Interviewer: The target is an SH3 domain-containing protein from Arenimonas: MSTLKAINATVTGSQEGPDAIPLTLKPGDVVHVRHPHPDRPGYVWAEDGQLSAGWMPMDLVDTNAGQPQARAEYCSAELTVSPGDTVRLIWEDPAHGACWCEDRHSERGWIRNEHLRFEVPKD

The starting antibody Fv, numbered sequentially along each chain, is: VH: EVQLVQSGAEVKKPGSSVKVSCKASGGTFSANNLSWVRQAPGQGLEWMGVIDPSKDFTNYAQKFQGRVTITADESTSTAYMELSSLRSEDTAVYYCARNGDLTPAFAYWGQGTLVTVSS VL: NFMLTQPHSVSESPGKTVTISCTRSSGDIGDEYIQWYQQRPGSAPTTVIYEDNKRPSGVPDRFSGSIDSSSNSASLTISGLKTEDEADYYCQSFDYPTRVFVFGGGTKLTVL

The predicted pose of the binder on its target:
């Protein structure tokens, strides 16, 4: 998939992940859509009906079934970061304006593109 | 249909420990979380803790932190609750309860296990 | 986290309607689903309402649940009371930040 070249980004804005056990969804998993995100258009608070919840893009919710379901694999974890942190970019999600990243503690989660500055690779 | 069958009643002395089992049948054991809830005579329901094997997650009510241990054995579809340093006020019926597939409701309850703590 | 407060007891005559309240101490009652359980003497609890207002299969439609944001409470309403409805009733929710289940203190319903 990706080349071996490391891609790092510098965090330029603060972000705190929600207080919940993150969703880990597979296609067809039932989701309960509760309310829209106050500041991110197209995101909703979703719950798996067990112990997990998080912010989720609404376009990843299939509403054609009687009970709403995940359309694709999705993990809702968001990294808590501060300006100046360096994170490793694992992959980008341009459709939702976020990157799946790994912090210095080997924790993974989304960081919004508005909080990142991408480093230019050095050869 | 999911059924939860618990181990039999126990009489314990203060200071000892008790381990209650809850065997699930029908349905997928690891797909849902399982809680332990107790009820002292004439009192209300008191949540003690939860285990979710699929998320490798366990959490306890603050009141029981340090005295309760909840475990699960997926190969036998059995959950366990162990309460240590028993006191007379731990006399209660102990229930296991499992959430339904789609909701945080306790859809399935065990029959209850009476634990009596007396000197 | 929050507490759920219920009246200790309610009573009403057969055929009448009773409402049992469940008031949330902090945060909004609508943030998380409310469940209701019935417990007859000597028996394990059974679910009568889940997800605020849904009934499991086999629960009569005279049981209903509702949420009132203005009083920050949930309500269980039982119409057409029958003597078999005499039981203890508990509301319940889940607090995602602390990852704990919260029960109300329970309400004894007497059908006179």
């Amino acid at each position: 998939m990706s080349t071996l070249k490391a891609i790092n980004a510098t965090v330029t804005g603060s972000q705190e992940g929600p207080d919940a056990i993150p969703l880990t969804l597979k296609p067809g998993d039932v989701v309960h859509v509760r309310h829209p995100h106050p500041d991110r258009p197209g995101y909703v608070w979703a719950e798996d009906g067990q112990l997990s919840a998080g912010w989720m893009p609404m376009d990843l919710v299939d509403t054609n079934a009687g009970q709403p379901q995940a359309r694709a694999e999705y993990c809702s974890a968001e990294l808590t970061v501060s300006p100046g942190d360096t994170v490793r970019l694992i992959w980008e999600d341009p459709a939702h304006g976020a990157c799946w990243c790994e912090d210095r503690h080997s924790e993974r989660g989304w960081i919004r593109n508005e909080h990142l500055r991408f480093e230019v690779p050095k050869d | 249909e999911v059924q939860l069958v618990q181990s039999g009643a126990e009489v314990k002395k203060p200071g000892s420990s008790v381990k209650v089992s809850c065997k699930a049948s029908g349905g997928t054991f690891s797909a849902n979380n399982l809680s332990w809830v107790r009820q002292a005579p004439g009192q209300g329901l008191e949540w003690m803790g939860v285990i979710d094997p699929s998320k490798d997650f366990t959490n306890y009510a603050q009141k029981f932190q340090g005295r309760v241990t909840i475990t699960a054995d997926e190969s036998t579809s059995t959950a366990y609750m162990e309460l240590s340093s028993l006191r007379s006020e731990d006399t209660a019926v102990y229930y296991c309860a499992r959430n339904g597939d789609l909701t945080p409701a306790f859809a399935y309850w065990g029959q209850g296990t009476l634990v009596t703590v007396s000197s | 986290n929050f507490m759920l407060t219920q009246p200790h007891s309610v009573s009403e005559s057969p055929g009448k309607t009773v409402t049992i309240s469940c008031t949330r101490s902090s945060g909004d009652i609508g943030d998380e689903y409310i469940q209701w359980y019935q417990q007859r003497p000597g028996s394990a609890p059974t679910t009568v309402i889940y997800e605020d207002n849904k009934r499991p299969s086999g629960v009569p439609d005279r049981f209903s649940g509702s949420i009132d944001s203005s009083s920050n409470s949930a309500s269980l309403t039982i119409s057409g009371l029958k003597t078999e409805d005499e039981a203890d009733y508990y509301c319940q929710s889940f607090d995602y930040p602390t990852r704990v289940f919260v029960f109300g203190g329970g309400t004894k319903l007497t059908v006179l």

Designer: Every structure here is predicted, and every outcome is computed from those models rather than measured.

Interviewer: The first step makes heavy-chain D to I at position 52 and K to I at position 55, with light-chain R to N at position 99. What happens?

Designer: Heavy-chain D52 grazes target L51, and K55 forms a salt bridge with target D48. Light-chain R99 hydrogen-bonds to the target's A20 backbone and rests against I21. The variant ranks far lower than the start, our reference, and has no reliable pose. Losing those polar links may be responsible, but the mutations cannot be separated.

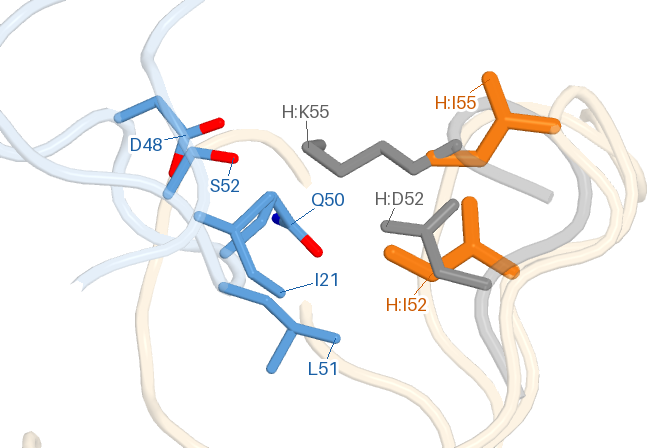
Heavy-chain D to I at position 52 and K to I at position 55, overlaid on the reference pose near target D48 and L51, with old side chains gray, new ones orange and target residues blue. Here and below, any dashes link polar atoms that lie close in one sampled model; the text goes by what most predictions agree on, which may be fewer bonds.

Interviewer: What about light-chain Y to F at position 96 alone?

Designer: Y96 lies against target E47, S52 and A53. Removing its hydroxyl drops the design far down the ranking. No dependable pose emerges, and the old contacts don't explain so large an effect.

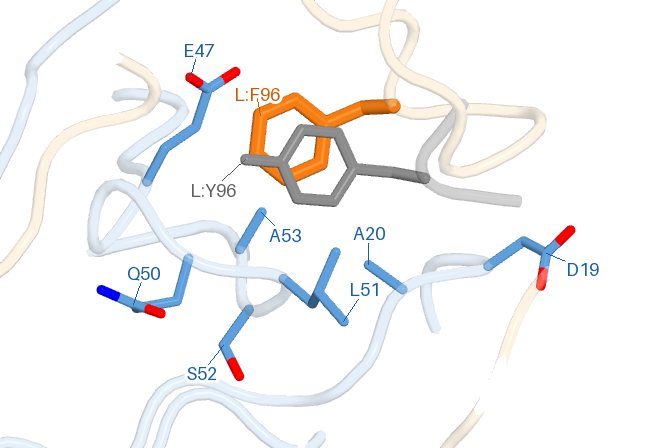
Light-chain Y to F at position 96, beside target E47, S52 and A53.

Interviewer: Next come heavy-chain N to H at position 33, F to M at position 57 and P to Y at position 104.

Designer: N33 hydrogen-bonds to target Q50 and touches L51, F57 covers target I21 and L51, and P104 skims target G49. This combination ranks far lower, with its placement uncertain. Larger residues at 33 and 104 could crowd the site, or methionine could replace the flat ring poorly.

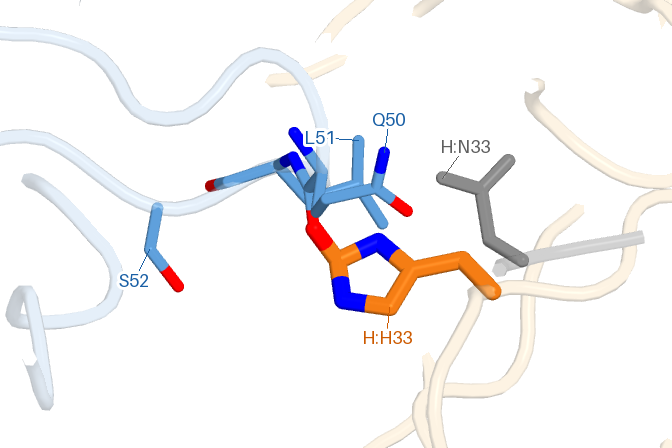
Heavy-chain N to H at position 33, near target Q50, L51 and S52.

Interviewer: And heavy-chain D to Y at position 52 with G to Q at position 100?

Designer: D52 just reaches target L51, while G100 has a backbone hydrogen bond with target Q50. The pair falls far below the reference. Its contacts cannot be trusted, but both mutations add bulk where room may be limited.

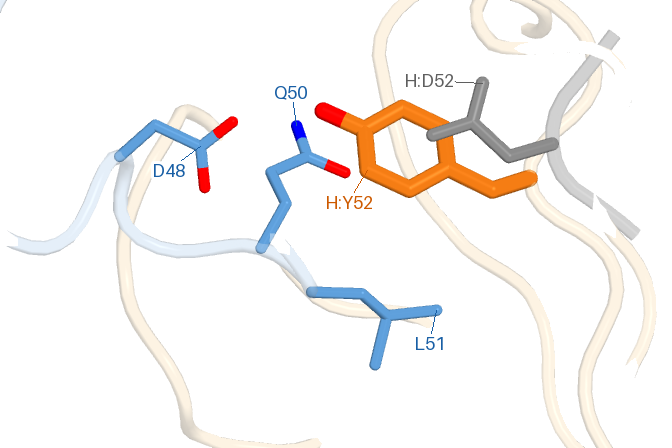
Heavy-chain D to Y at position 52, near target D48, Q50 and L51.

Interviewer: How does heavy-chain K to I at position 55 fare with light-chain P to A at position 97?

Designer: K55 pairs with target D48, and P97 leans on target D19. The design ranks far lower and lacks a clear pose. Isoleucine cannot form the salt bridge, and alanine may loosen the light-chain loop; either could matter.

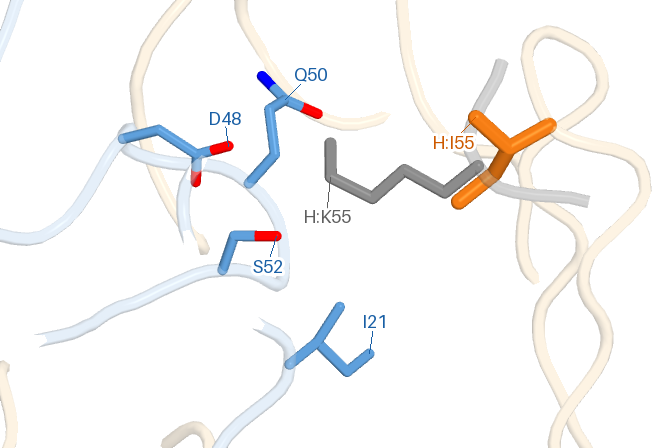
Heavy-chain K to I at position 55, overlaid on the reference pose near target I21 and D48.

Interviewer: Suppose heavy-chain F to R at position 57 accompanies P to I at position 104.

Designer: F57 sits against target I21 and L51, and P104 brushes target G49. The result ranks far lower, without a credible placement. Charged arginine probably suits that hydrophobic patch poorly, though losing the proline may contribute.

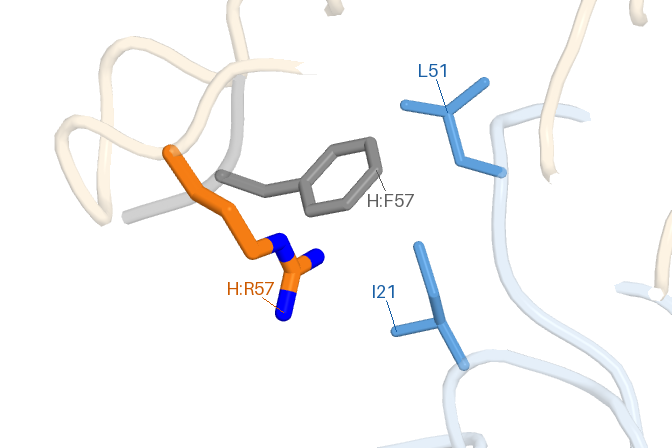
Heavy-chain F to R at position 57, overlaid on the reference pose beside target I21 and L51.

Interviewer: What does light-chain Y to N at position 96 do?

Designer: It removes the ring lying along target E47, S52 and A53, and ranks far lower. The pose is unresolved, but a small polar amide plausibly cannot cover the same surface.

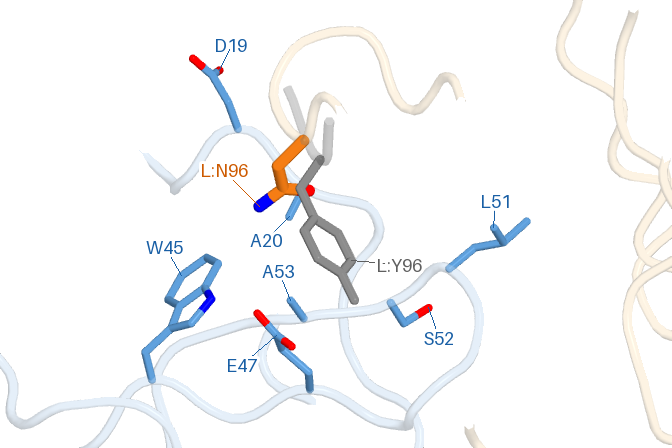
Light-chain Y to N at position 96, overlaid on the reference pose near target E47, S52 and A53.

Interviewer: And heavy-chain N to G at position 32?

Designer: N32 makes only glancing contact with target Q50. This one ranks higher and becomes the reference. Glycine also just grazes Q50, but light-chain R99 gains a hydrogen bond to the target's D19 backbone. Heavy-chain N33 loses its backbone hydrogen bond with target Q50, and heavy-chain V50 stops pressing on target L51. Glycine's flexibility may let the interface resettle.

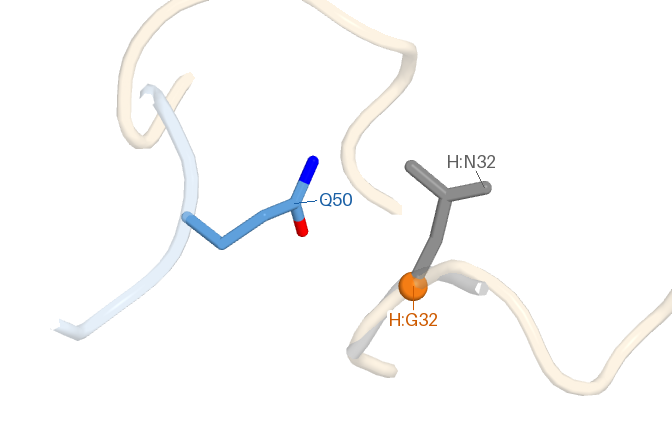
Heavy-chain N to G at position 32, beside target Q50.

Interviewer: From there, what about heavy-chain K to W at position 55 and T to Y at position 103?

Designer: K55 makes the salt bridge to target D48, and T103 lightly touches target G49. Together the mutations rank far lower, leaving no trustworthy pose. The lost charge and the two bulky rings are all plausible causes.

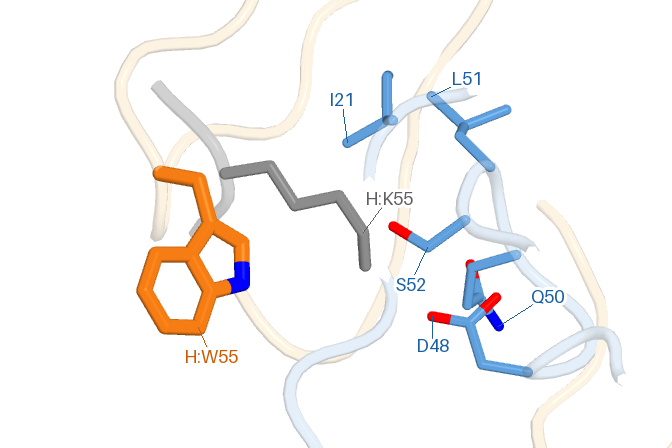
Heavy-chain K to W at position 55, overlaid on the reference pose near target I21, D48 and S52.

Interviewer: How about heavy-chain D to Y at position 101 with T to Q at position 103?

Designer: In the reference, these residues only skim target Q50 and G49, respectively. The variant ranks far lower and cannot be placed reliably. Such slight contacts don't explain that; the loop's shape may be disturbed.

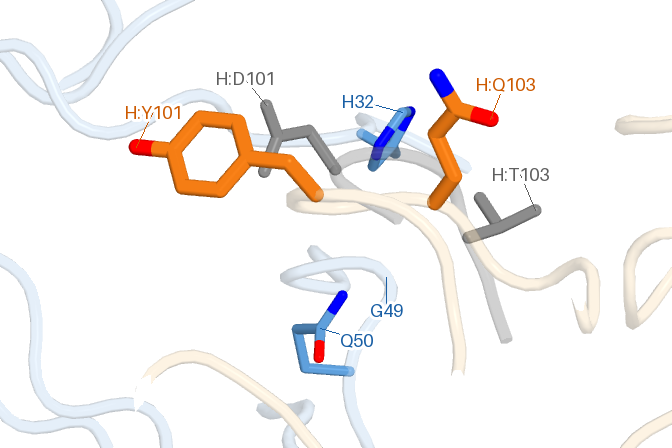
Heavy-chain D to Y at position 101 and T to Q at position 103, near target H32, G49 and Q50.

Interviewer: The next step combines heavy-chain N to P at position 33 and L to N at position 102 with light-chain Y to F at position 96.

Designer: Heavy-chain N33 hydrogen-bonds to target Q50 and touches L51, while L102 grazes target G49 and Q50. Light-chain Y96 covers target E47, L51, S52 and A53. The trio ranks higher, and all three carry forward.

P33 nestles against target Q50 and L51. N102 meets target V30 and has a backbone hydrogen bond with H32, as leucine does in the starting design. F96 keeps the ring's contacts and adds target A20. Light-chain R99 now lies against target A20, its hydrogen bond moving to that backbone from D19. Since F96 alone ranks far lower in the starting design, its effect seems to depend on the surrounding residues, and no single mutation earns the credit.

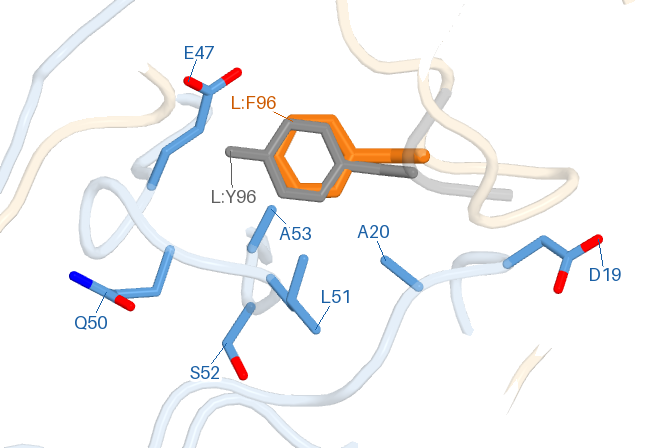
Light-chain Y to F at position 96, among target A20, E47, L51, S52 and A53.

Interviewer: What follows from D to E at both heavy-chain position 101 and light-chain position 31?

Designer: D101 brushes target Q50, and D31 skirts target R34, H35 and E47. The ranking is about level, so the reference stays. Both glutamates remain marginal contacts, and heavy-chain D52 loses its packing against target L51. Keeping the charge at these fringes probably changes little.

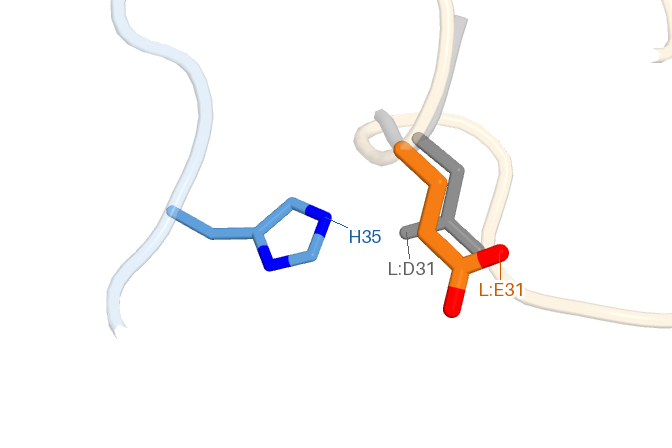
Light-chain D to E at position 31, beside target H35.

Interviewer: And heavy-chain K to R at position 55, again with light-chain D to E at position 31?

Designer: K55 bridges to target D48 and touches I21 and S52; D31 lies loosely by target R34, H35 and E47. This ranks about the same and is not kept. R55 preserves the salt bridge, contacts target L51 and hydrogen-bonds to S52, while E31 gains a backbone hydrogen bond with target R34. The positive charge may matter more than these extra bonds.

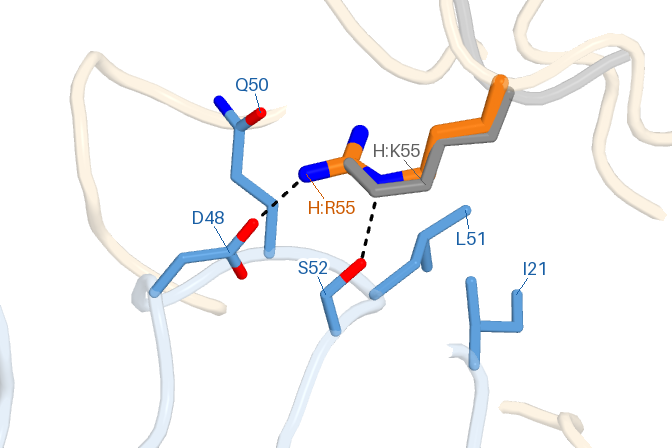
Heavy-chain K to R at position 55, near target D48, L51 and S52.

Interviewer: What of heavy-chain S to K at position 54?

Designer: S54 has no consistent contact with the target. The rank hardly moves, and the reference stands. Lysine finds no partner either, which may be why it is tolerated. Heavy-chain K55 gains a hydrogen bond to the target's Q50 backbone, while heavy-chain D52 loses its packing with target L51 and light-chain R99 its bond to target A20.

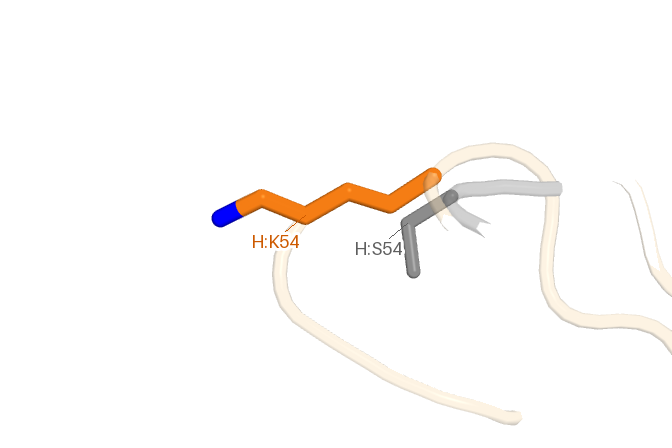
Heavy-chain S to K at position 54, with no target residue close enough to draw.

Interviewer: Now take heavy-chain G to N at position 32 with light-chain E to I at position 32.

Designer: G32 grazes target Q50, and E32 puts a negative charge near the target's negative E47. The pair ranks higher, giving a new reference. The restored asparagine hydrogen-bonds to target Q50, isoleucine lightly touches target R34, and light-chain R99 loses its packing against target A20. Relief of repulsion, the new bond or both may explain the gain.

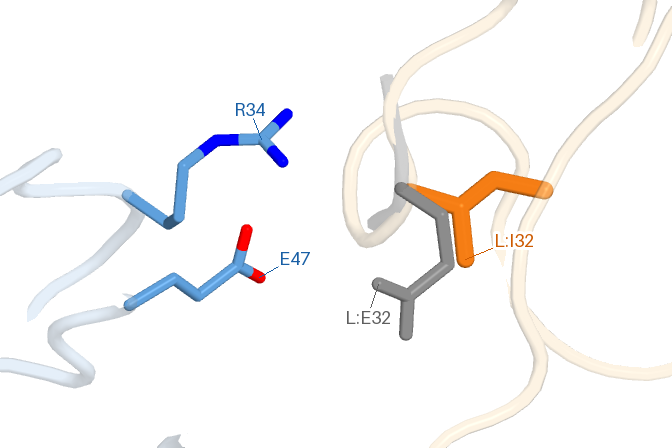
Light-chain E to I at position 32, near target R34 and E47.

Interviewer: How do heavy-chain F to D at position 57 and light-chain Y to S at position 33 compare?

Designer: F57 covers target I21 and L51, while Y33 lies against target H32 and R34 and hydrogen-bonds to the histidine. The variant ranks far lower, with no convincing pose. Trading both rings for small polar groups probably strips away useful packing.

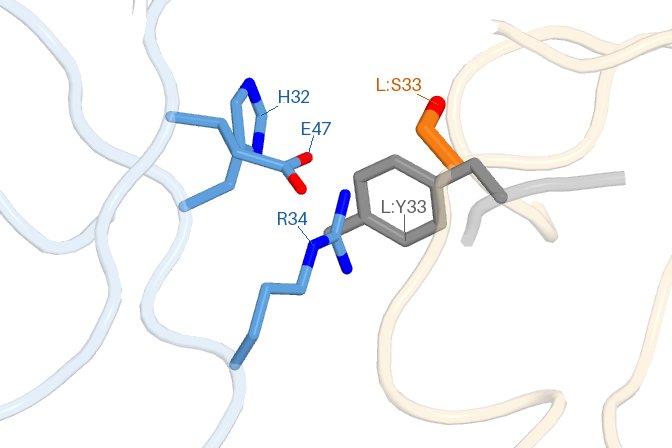
Light-chain Y to S at position 33, near target H32, R34 and E47.

Interviewer: Which design ranks highest overall?

Designer: The one with heavy-chain P33 and N102 and light-chain I32 and F96, with heavy-chain position 32 back at asparagine. It ranks far higher than the start, and its interface is confidently predicted: VH: EVQLVQSGAEVKKPGSSVKVSCKASGGTFSANPLSWVRQAPGQGLEWMGVIDPSKDFTNYAQKFQGRVTITADESTSTAYMELSSLRSEDTAVYYCARNGDNTPAFAYWGQGTLVTVSS VL: NFMLTQPHSVSESPGKTVTISCTRSSGDIGDIYIQWYQQRPGSAPTTVIYEDNKRPSGVPDRFSGSIDSSSNSASLTISGLKTEDEADYYCQSFDFPTRVFVFGGGTKLTVL

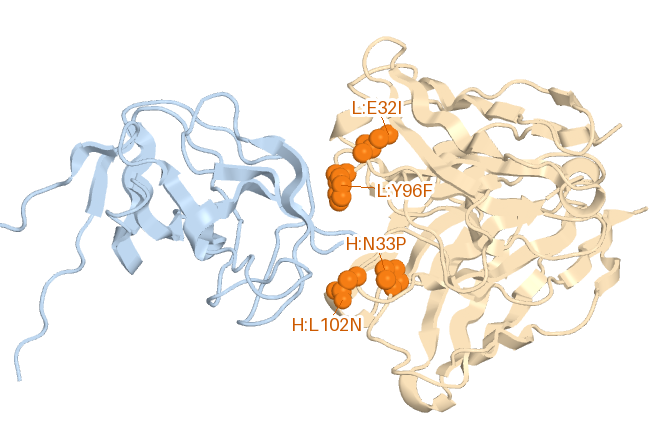
The whole final complex, with the target pale blue, the binder pale orange and side chains that differ from the start as orange spheres.

Interviewer: So what does this target want from a binder?

Designer: The predictions favor nonpolar rings around target L51, here heavy-chain P33 and F57 and light-chain F94, F96 and F101. They also favor lysine or arginine at heavy-chain position 55, opposite target D48.

Hydrogen bonds surround that core in the model. Heavy-chain N32 and G100 engage target Q50, while T103 and N102 have backbone bonds with target G49 and H32, respectively. Light-chain Y33 offers a polar aromatic to target H32 and R34, and light-chain R99 reaches target A20 and I21.

A neutral residue at light-chain position 32, near target E47, appears preferable to an acid. The predictions disfavor shrinking light-chain position 96, and combinations that remove the salt bridge, replace contacting aromatics or put much bulkier residues beside target G49 and Q50. Most of these preferences come from grouped mutations, so each is best judged together with its neighbors.